Engineer: The target is a response regulator receiver protein from Chthoniobacter.

Target sequence: MNTNSEHGGRLKVLVVDDEPTILFTLKRILEHAGYEVHTAQSGREGWQTFQQGQWDLVTLDRSMPEMNGEEVAAEIRRVAPKTPIVLITGFTGAVVRTWLFDAILGKPFRPAELLDHLRLVLAKYAQPTQRQVA

Starting nanobody, numbered sequentially rather than by an antibody scheme: QVKLQESGGGLVQPGGSLRLSCASSVPITIFKWMGWYRQAPGKQRELVAGIWRDGRTNYADSVKGRFTISRDDAKNTVFLQMNSLTTEDTAVYYCNADLALTGLLIFYWGQGTQVTVSS

Here is the predicted structure of the unmutated complex.
């Protein structure tokens, strides 16, 4: 599919949300579009999983117990400042530490809207000679 | 592709002035909001000043009366005039722009410009 990296592999996405129904839904949508998707059910698990691989995109829910989405983003920025991070939230009001994220995507959304929005975020980092984003 | 480029930083004595510029590769009228943040070593990034598309402004308490943010839509540039500088203003200053689309808010950042206030 058109989500392959220029190195022949699929783009890897880490999806972090403490709600299993949301994880299942996001995983299905993104896998159908050709992404390689890994999920985590907590901020701590998300941070642990992030450290064990290389990622093309991370999506984070904001409200998670113990380690919330902003805290996960802060840790990721410390070790991988160029990895795209999208905050997915039902409330798109003021986010205090906007420098931690590349974008905020509001709930609810349709599958096509999610895919189009993630494409726009990935295009922020694209260079004409490096990588194409589906 | 949106790019923001800061300029105007440098070394200045206490009481001095600097003017920072943030040039955008696209019309700044597309952004809901643009602003300046700063980050001193060992501290979190903090808002300094912001300006909305309609011209409304907002300032951190620590800079009110000393700093002025302005925009020039014809030049696709936002400015930060910094007067009466103190050593507490020493930081990297970052330009930021918010692109608001339905259901999506995208953040753009410059690479930063160093401001050093030292005797």
């Amino acid at each position: 599919m058109n989500t392959n990296s220029e190195h022949g592999g699929r783009l890897k996405v880490l999806v972090v949300d403490d709600e299993p129904t949301i994880l299942f839904t996001l995983k299905r949508i993104l896998e159908h579009a050709g992404y390689e998707v890994h999920t985590a059910q907590s901020g701590r698990e998300g941070w642990q999983t992030f450290q064990q691989g290389q990622w093309d995109l991370v999506t984070l829910d904001r409200s998670m117990p113990e380690m919330n989405g902003e805290e996960v983003a802060a840790e990721i920025r410390r070790v991988a400042p160029k990895t795209p991070i999208v905050l997915i939230t039902g409330f798109t009001g003021a986010v205090v530490r906007t420098w931690l994220f590349d974008a905020i995507l509001g709930k609810p959304f349709r599958p096509a809207e999610l895919l189009d929005h993630l494409r726009l975020v990935l295009a922020k980092y694209a260079q004409p000679t490096q990588r194409q984003v589906a | 592709q949106v790019k923001l480029q800061e300029s105007g930083g440098g070394l200045v004595q206490p009481g001095g002035s600097l003017r920072l510029s943030c040039a955008s590769s696209v019309p700044i009228t597309i952004f809901k909001w643009m602003g300046w943040y700063r980050q001193a070593p060992g501290k979190q990034r903090e808002l300094v000043a912001g300006i909305w598309r309609d011209g409304r402004t907002n300032y951190a308490d620590s800079v009110k009366g000393r700093f002025t943010i302005s925009r020039d839509d014809a030049k696709n540039t936002v400015f930060l005039q910094m007067n009466s500088l103190t050593t507490e203003d020493t930081a990297v200053y970052y330009c930021n722009a918010d692109l608001a689309l339905t259901g999506l808010l995208i953040f753009y950042w410059g690479q930063g410009t160093q401001v050093t206030v030292s005797s």

Analyst: Every structure and effect on binding here is a computed estimate, presumably reasonable but not measured.

Engineer: What happens with serine in place of Thr102 and threonine in place of Leu105, both in the binder's CDR3?

Analyst: The pair is predicted to be beneficial and becomes the incumbent. Ser102 gains a backbone hydrogen bond to target His117, which threonine only grazed. Thr105 keeps the backbone bond to target Ile104 but loses leucine's packing there, and binder Ile106 stops packing on target Lys124. The new bond may outweigh those losses.

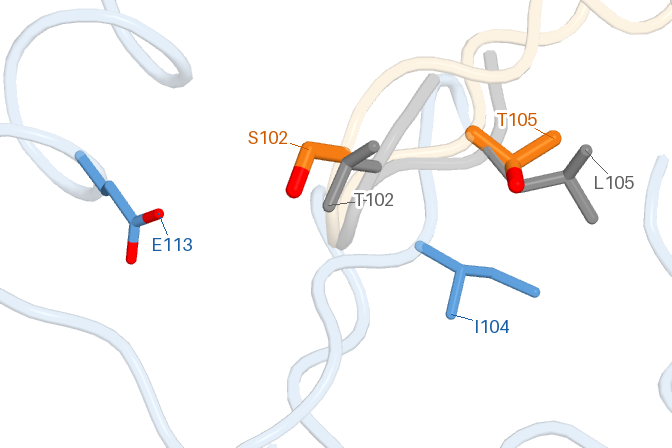
Serine in place of Thr102 and threonine in place of Leu105, with old side chains gray, new ones orange, and target Ile104 and Glu113 blue. Here and below, any dashes link polar atoms that lie close in one sampled model; the text counts only contacts that most of the models share.

Engineer: How about lysine in place of Ile106 and glutamine in place of Phe107?

Analyst: Affinity is expected to fall sharply, and no reliable pose emerges. Ile106 made only light contacts, but Phe107 rested against target Thr98, Phe101, Ala103 and Ile104. Glutamine probably suits that largely nonpolar patch poorly.

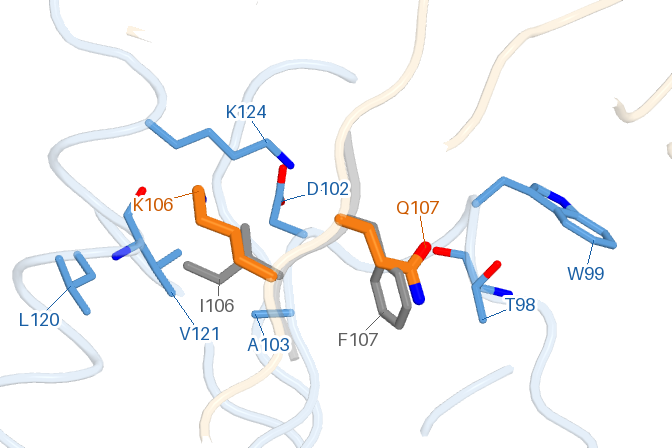
Lysine in place of Ile106 and glutamine in place of Phe107, overlaid on the incumbent's pose near target Thr98, Ala103 and Lys124.

Engineer: And tyrosine in place of Gly103, with isoleucine in place of Thr105?

Analyst: That is predicted to be strongly deleterious, leaving the binder's placement uncertain. The original residues form backbone hydrogen bonds with target Gly106 and Ile104, respectively. The larger side chains may disturb this pairing.

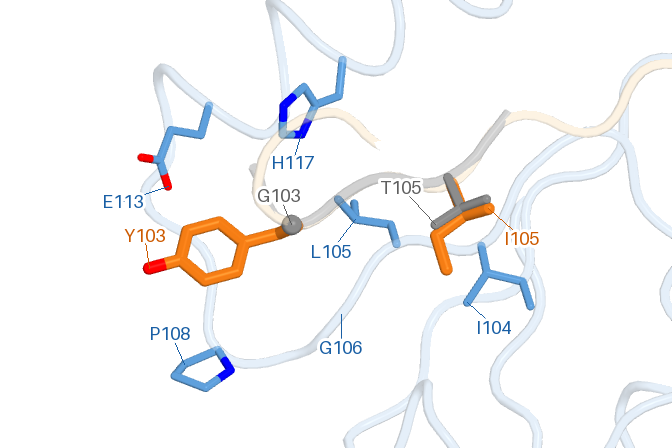
Tyrosine in place of Gly103 and isoleucine in place of Thr105, beside target Ile104, Gly106 and His117.

Engineer: Suppose isoleucine in place of Thr105 comes with tryptophan in place of Phe107?

Analyst: A large loss of affinity is expected, without a dependable pose. Tryptophan may fit poorly where phenylalanine met target Phe101 and Ile104, although the isoleucine could also be responsible.

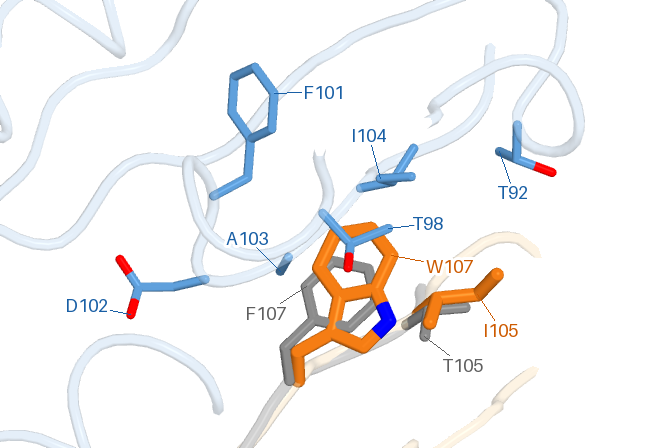
Isoleucine in place of Thr105 and tryptophan in place of Phe107, near target Thr98, Phe101 and Ile104.

Engineer: What about tyrosine in place of Leu104 and histidine in place of Phe107?

Analyst: These swaps are predicted to be highly deleterious, and the pose is unresolved. Leu104 lay against target Leu105 and His117. Both replacements add polarity where hydrocarbon side chains packed, which may be costly.

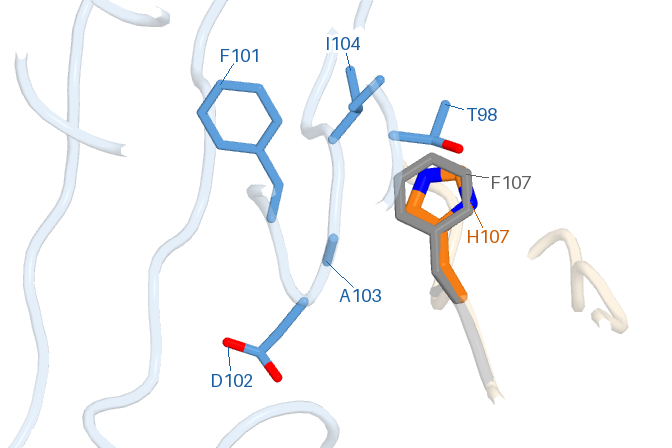
Histidine in place of Phe107, superposed on the incumbent's pose beside target Thr98, Phe101 and Ile104.

Engineer: Take proline in place of Gly103, phenylalanine in place of Leu104 and isoleucine in place of Thr105.

Analyst: Together they are expected to reduce affinity greatly. Pro103 adds packing on target Leu105, Gly106 and Glu113, and Phe104 reaches target Ala103 and Leu114. However, binder Gln1 and Ser102 lose their hydrogen bonds to target Lys124 and His117. Extra contact evidently need not mean a better fit.

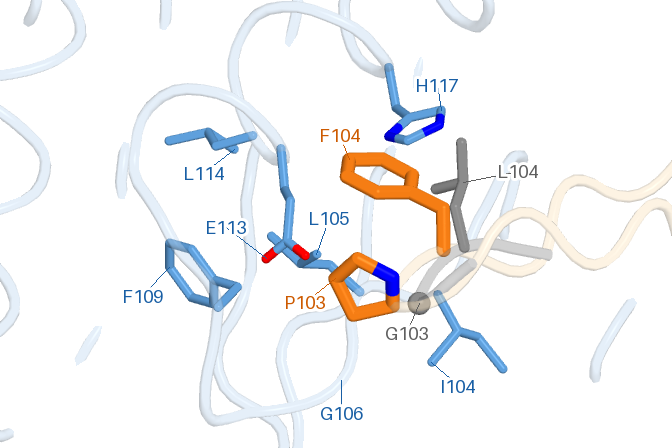
Proline in place of Gly103 and phenylalanine in place of Leu104, near target Leu105, Gly106, Leu114 and His117.

Engineer: How does the binder fare with valine in place of Ser102 and tyrosine in place of Phe107?

Analyst: The prediction is strongly deleterious, with no trustworthy pose. Branched valine might disturb the backbone bond to target His117, or tyrosine's hydroxyl might be awkward in the patch that held phenylalanine.

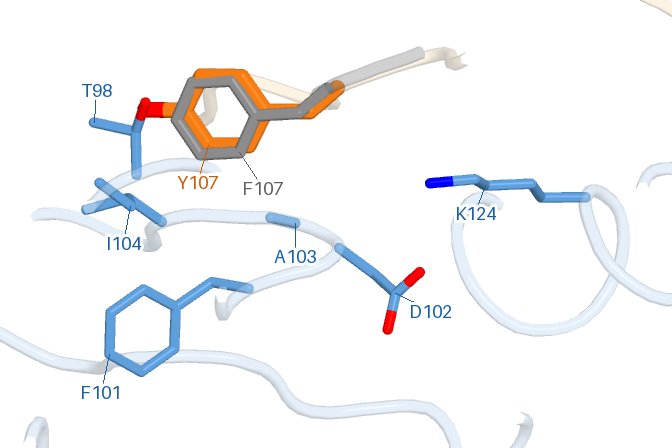
Tyrosine in place of Phe107, with target Thr98, Phe101, Ala103 and Ile104.

Engineer: What comes of isoleucine in place of Gly103 and leucine in place of Ile106?

Analyst: Expected affinity drops steeply, and the complex is uncertain. Ile106 only brushed the target, so I suspect the branched side chain at 103 hinders backbone pairing with target Gly106, though neither swap appears alone.

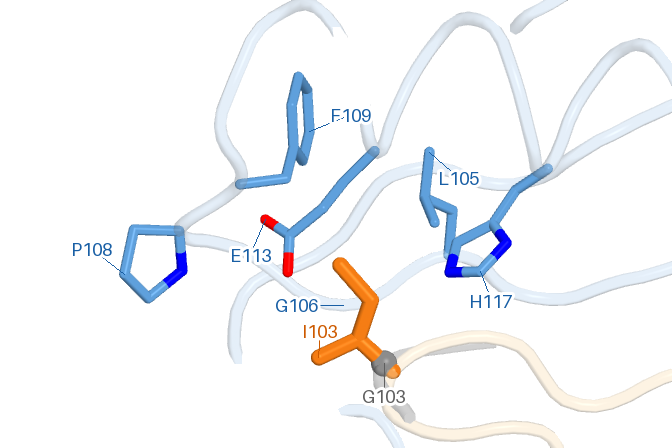
Isoleucine in place of Gly103, beside target Leu105, Gly106 and Pro108.

Engineer: And tryptophan in place of Leu104, with leucine in place of Phe107?

Analyst: This step is predicted to be very deleterious. Leu107 preserves phenylalanine's contacts, and Trp104 reaches further, to target Val86, Ala103, Leu114 and Leu118. Binder Leu101 gains packing on target His117 while Ser102 loses its bond there. The contacts don't readily explain so large a decline.

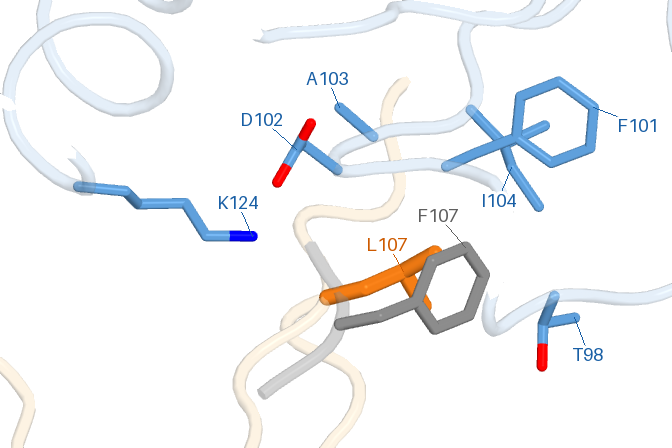
Leucine in place of Phe107, among target Thr98, Phe101, Ala103 and Ile104.

Engineer: Consider glycine in place of Ser102, serine in place of Gly103 and aspartate in place of Phe107.

Analyst: They are expected to reduce affinity severely, and no convincing pose remains. All three original residues made backbone bonds to the target. Putting a charge against target Phe101 and Ile104 is a plausible cause.

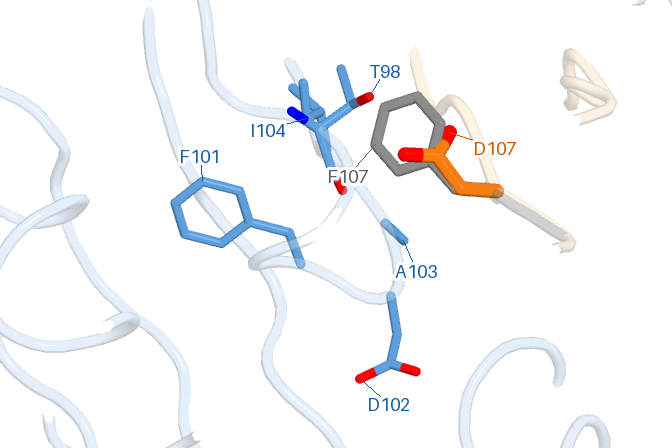
Aspartate in place of Phe107, laid onto the incumbent's pose near target Phe101, Ala103 and Ile104.

Engineer: What about tyrosine in place of Trp33 in CDR1, with arginine in place of Leu101 in CDR3?

Analyst: This is expected to enhance affinity, so both swaps join the incumbent. Arg101 packs on target Leu120, which leucine barely reached, perhaps using the long hydrocarbon stretch of its side chain. Position 33 has no stable target contact before or after, but could contribute indirectly.

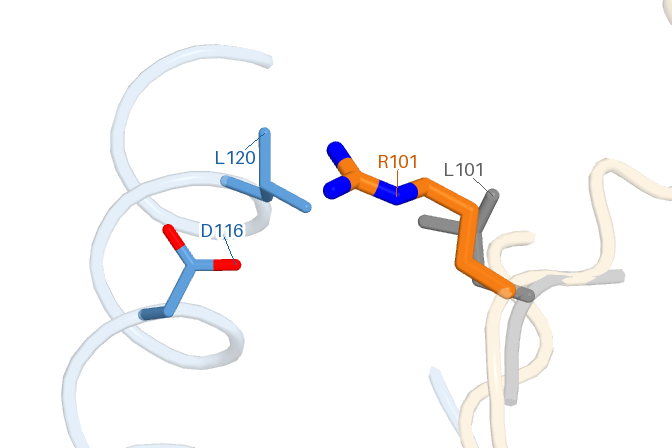
Arginine in place of Leu101, near target Asp116 and Leu120.

Engineer: Now threonine in place of Ser102 and isoleucine in place of Leu104?

Analyst: The combination is predicted to be deleterious. Ile104 retains leucine's packing and adds target Ala103, but Thr102 loses the backbone bond to target His117. That mirrors the first step and suggests serine suits this position better.

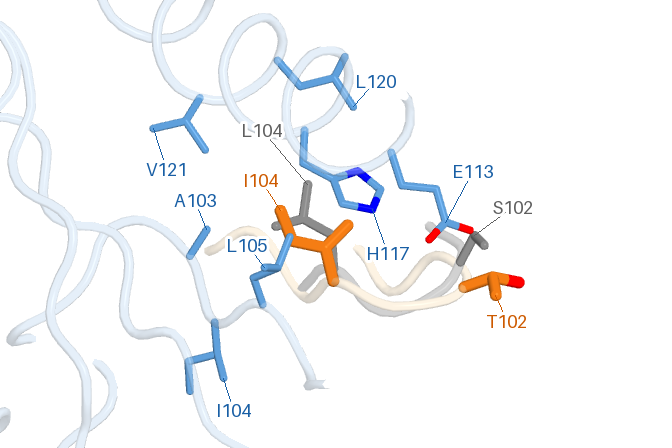
Threonine in place of Ser102 and isoleucine in place of Leu104, beside target Ala103, Leu105 and His117.

Engineer: What follows from arginine in place of Ser102, aspartate in place of Gly103 and glycine in place of Phe107?

Analyst: A major reduction in affinity is expected, with the pose in doubt. Glycine removes the ring that covered target Thr98, Ala103 and Ile104, while the new charges may unsettle the backbone bonds to target His117 and Gly106.

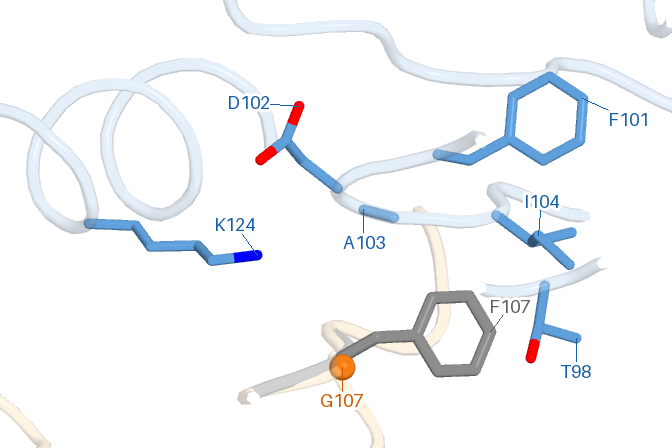
Glycine in place of Phe107, overlaid on the incumbent's pose with target Thr98, Ala103 and Ile104.

Engineer: How about arginine in place of Lys32, glutamate in place of Asp98 and asparagine in place of Gly103?

Analyst: The trio is predicted to be beneficial and forms the new incumbent. Asn103 keeps glycine's backbone pairing and adds hydrogen bonds to target His117 and the backbones of target Gly106 and Pro108, although binder Ser102 loses its His117 bond. Positions 32 and 98 make no persistent target contact either way. The amide, which both donates and accepts hydrogen bonds, is a likely but unproven source of the gain.

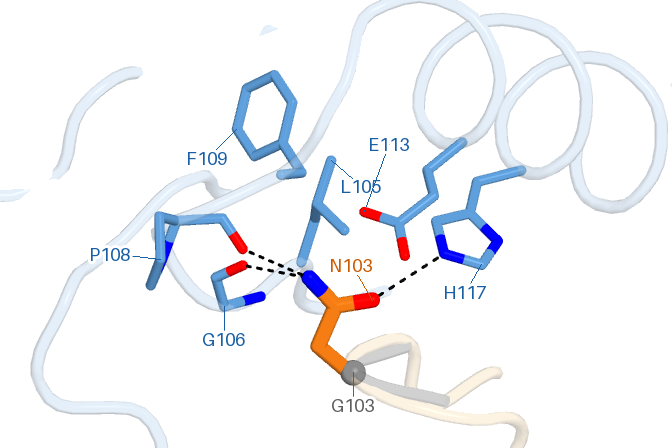
Asparagine in place of Gly103, with target Gly106, Pro108 and His117.

Engineer: And lysine in place of Arg101, valine in place of Ile106 and histidine in place of Phe107?

Analyst: These are expected to reduce affinity substantially, yielding no credible pose. Arg101 and Ile106 both pack on target Leu120 in the incumbent. Shortening them may loosen that contact, while histidine brings polarity to phenylalanine's patch.

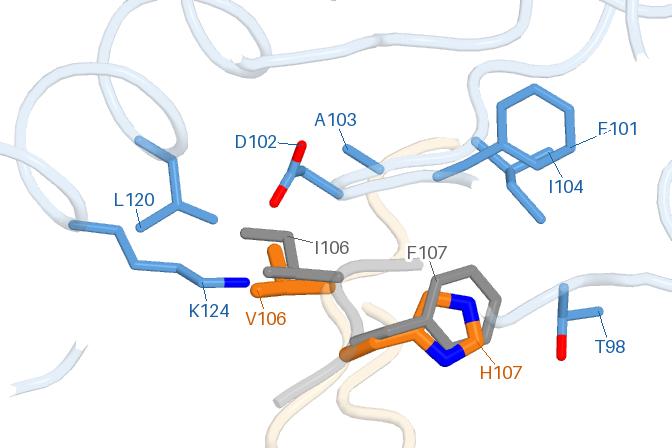
Valine in place of Ile106 and histidine in place of Phe107, near target Thr98, Ile104 and Leu120.

Engineer: Which design is best overall?

Analyst: The incumbent carrying Arg32, Tyr33, Glu98, Arg101, Ser102, Asn103 and Thr105, which has a confidently modelled interface and is expected to bind far better than the start.

Its sequence: QVKLQESGGGLVQPGGSLRLSCASSVPITIFRYMGWYRQAPGKQRELVAGIWRDGRTNYADSVKGRFTISRDDAKNTVFLQMNSLTTEDTAVYYCNAELARSNLTIFYWGQGTQVTVSS

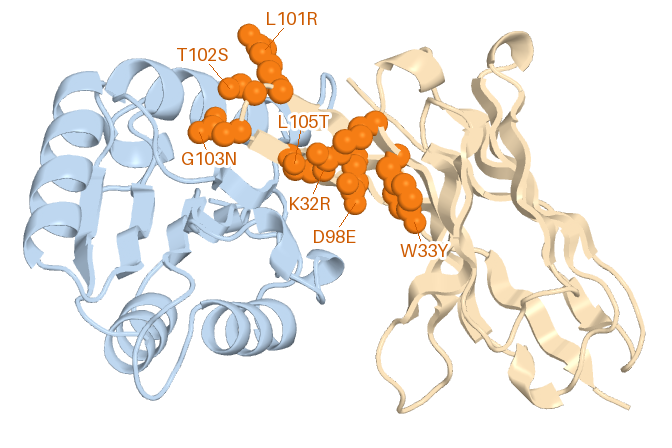
The final complex, with the target pale blue, the binder pale orange and side chains that differ from the start as orange spheres.

Engineer: What does this target want from a binder?

Analyst: The predictions favor a CDR3 running alongside the target's strand, with binder Asn103, Thr105 and Phe107 making backbone bonds to target Gly106, Ile104 and Asp102. On the neighboring helix, binder Leu104 meets His117, Leu120 and Val121, Arg101 and Ile106 cover Leu120, and Tyr108 rests on Lys124. Framework Arg45 and Trp109 pack on target Trp99.

For the binder's side chains, they favor a long one at 101, serine at 102, an amide at 103, leucine at 104, threonine at 105, isoleucine at 106 and phenylalanine at 107. They disfavor replacing Phe107, aromatic rings at 104, nonpolar bulk at 103 and isoleucine at 105, though each of those swaps comes with others, so individual blame remains uncertain.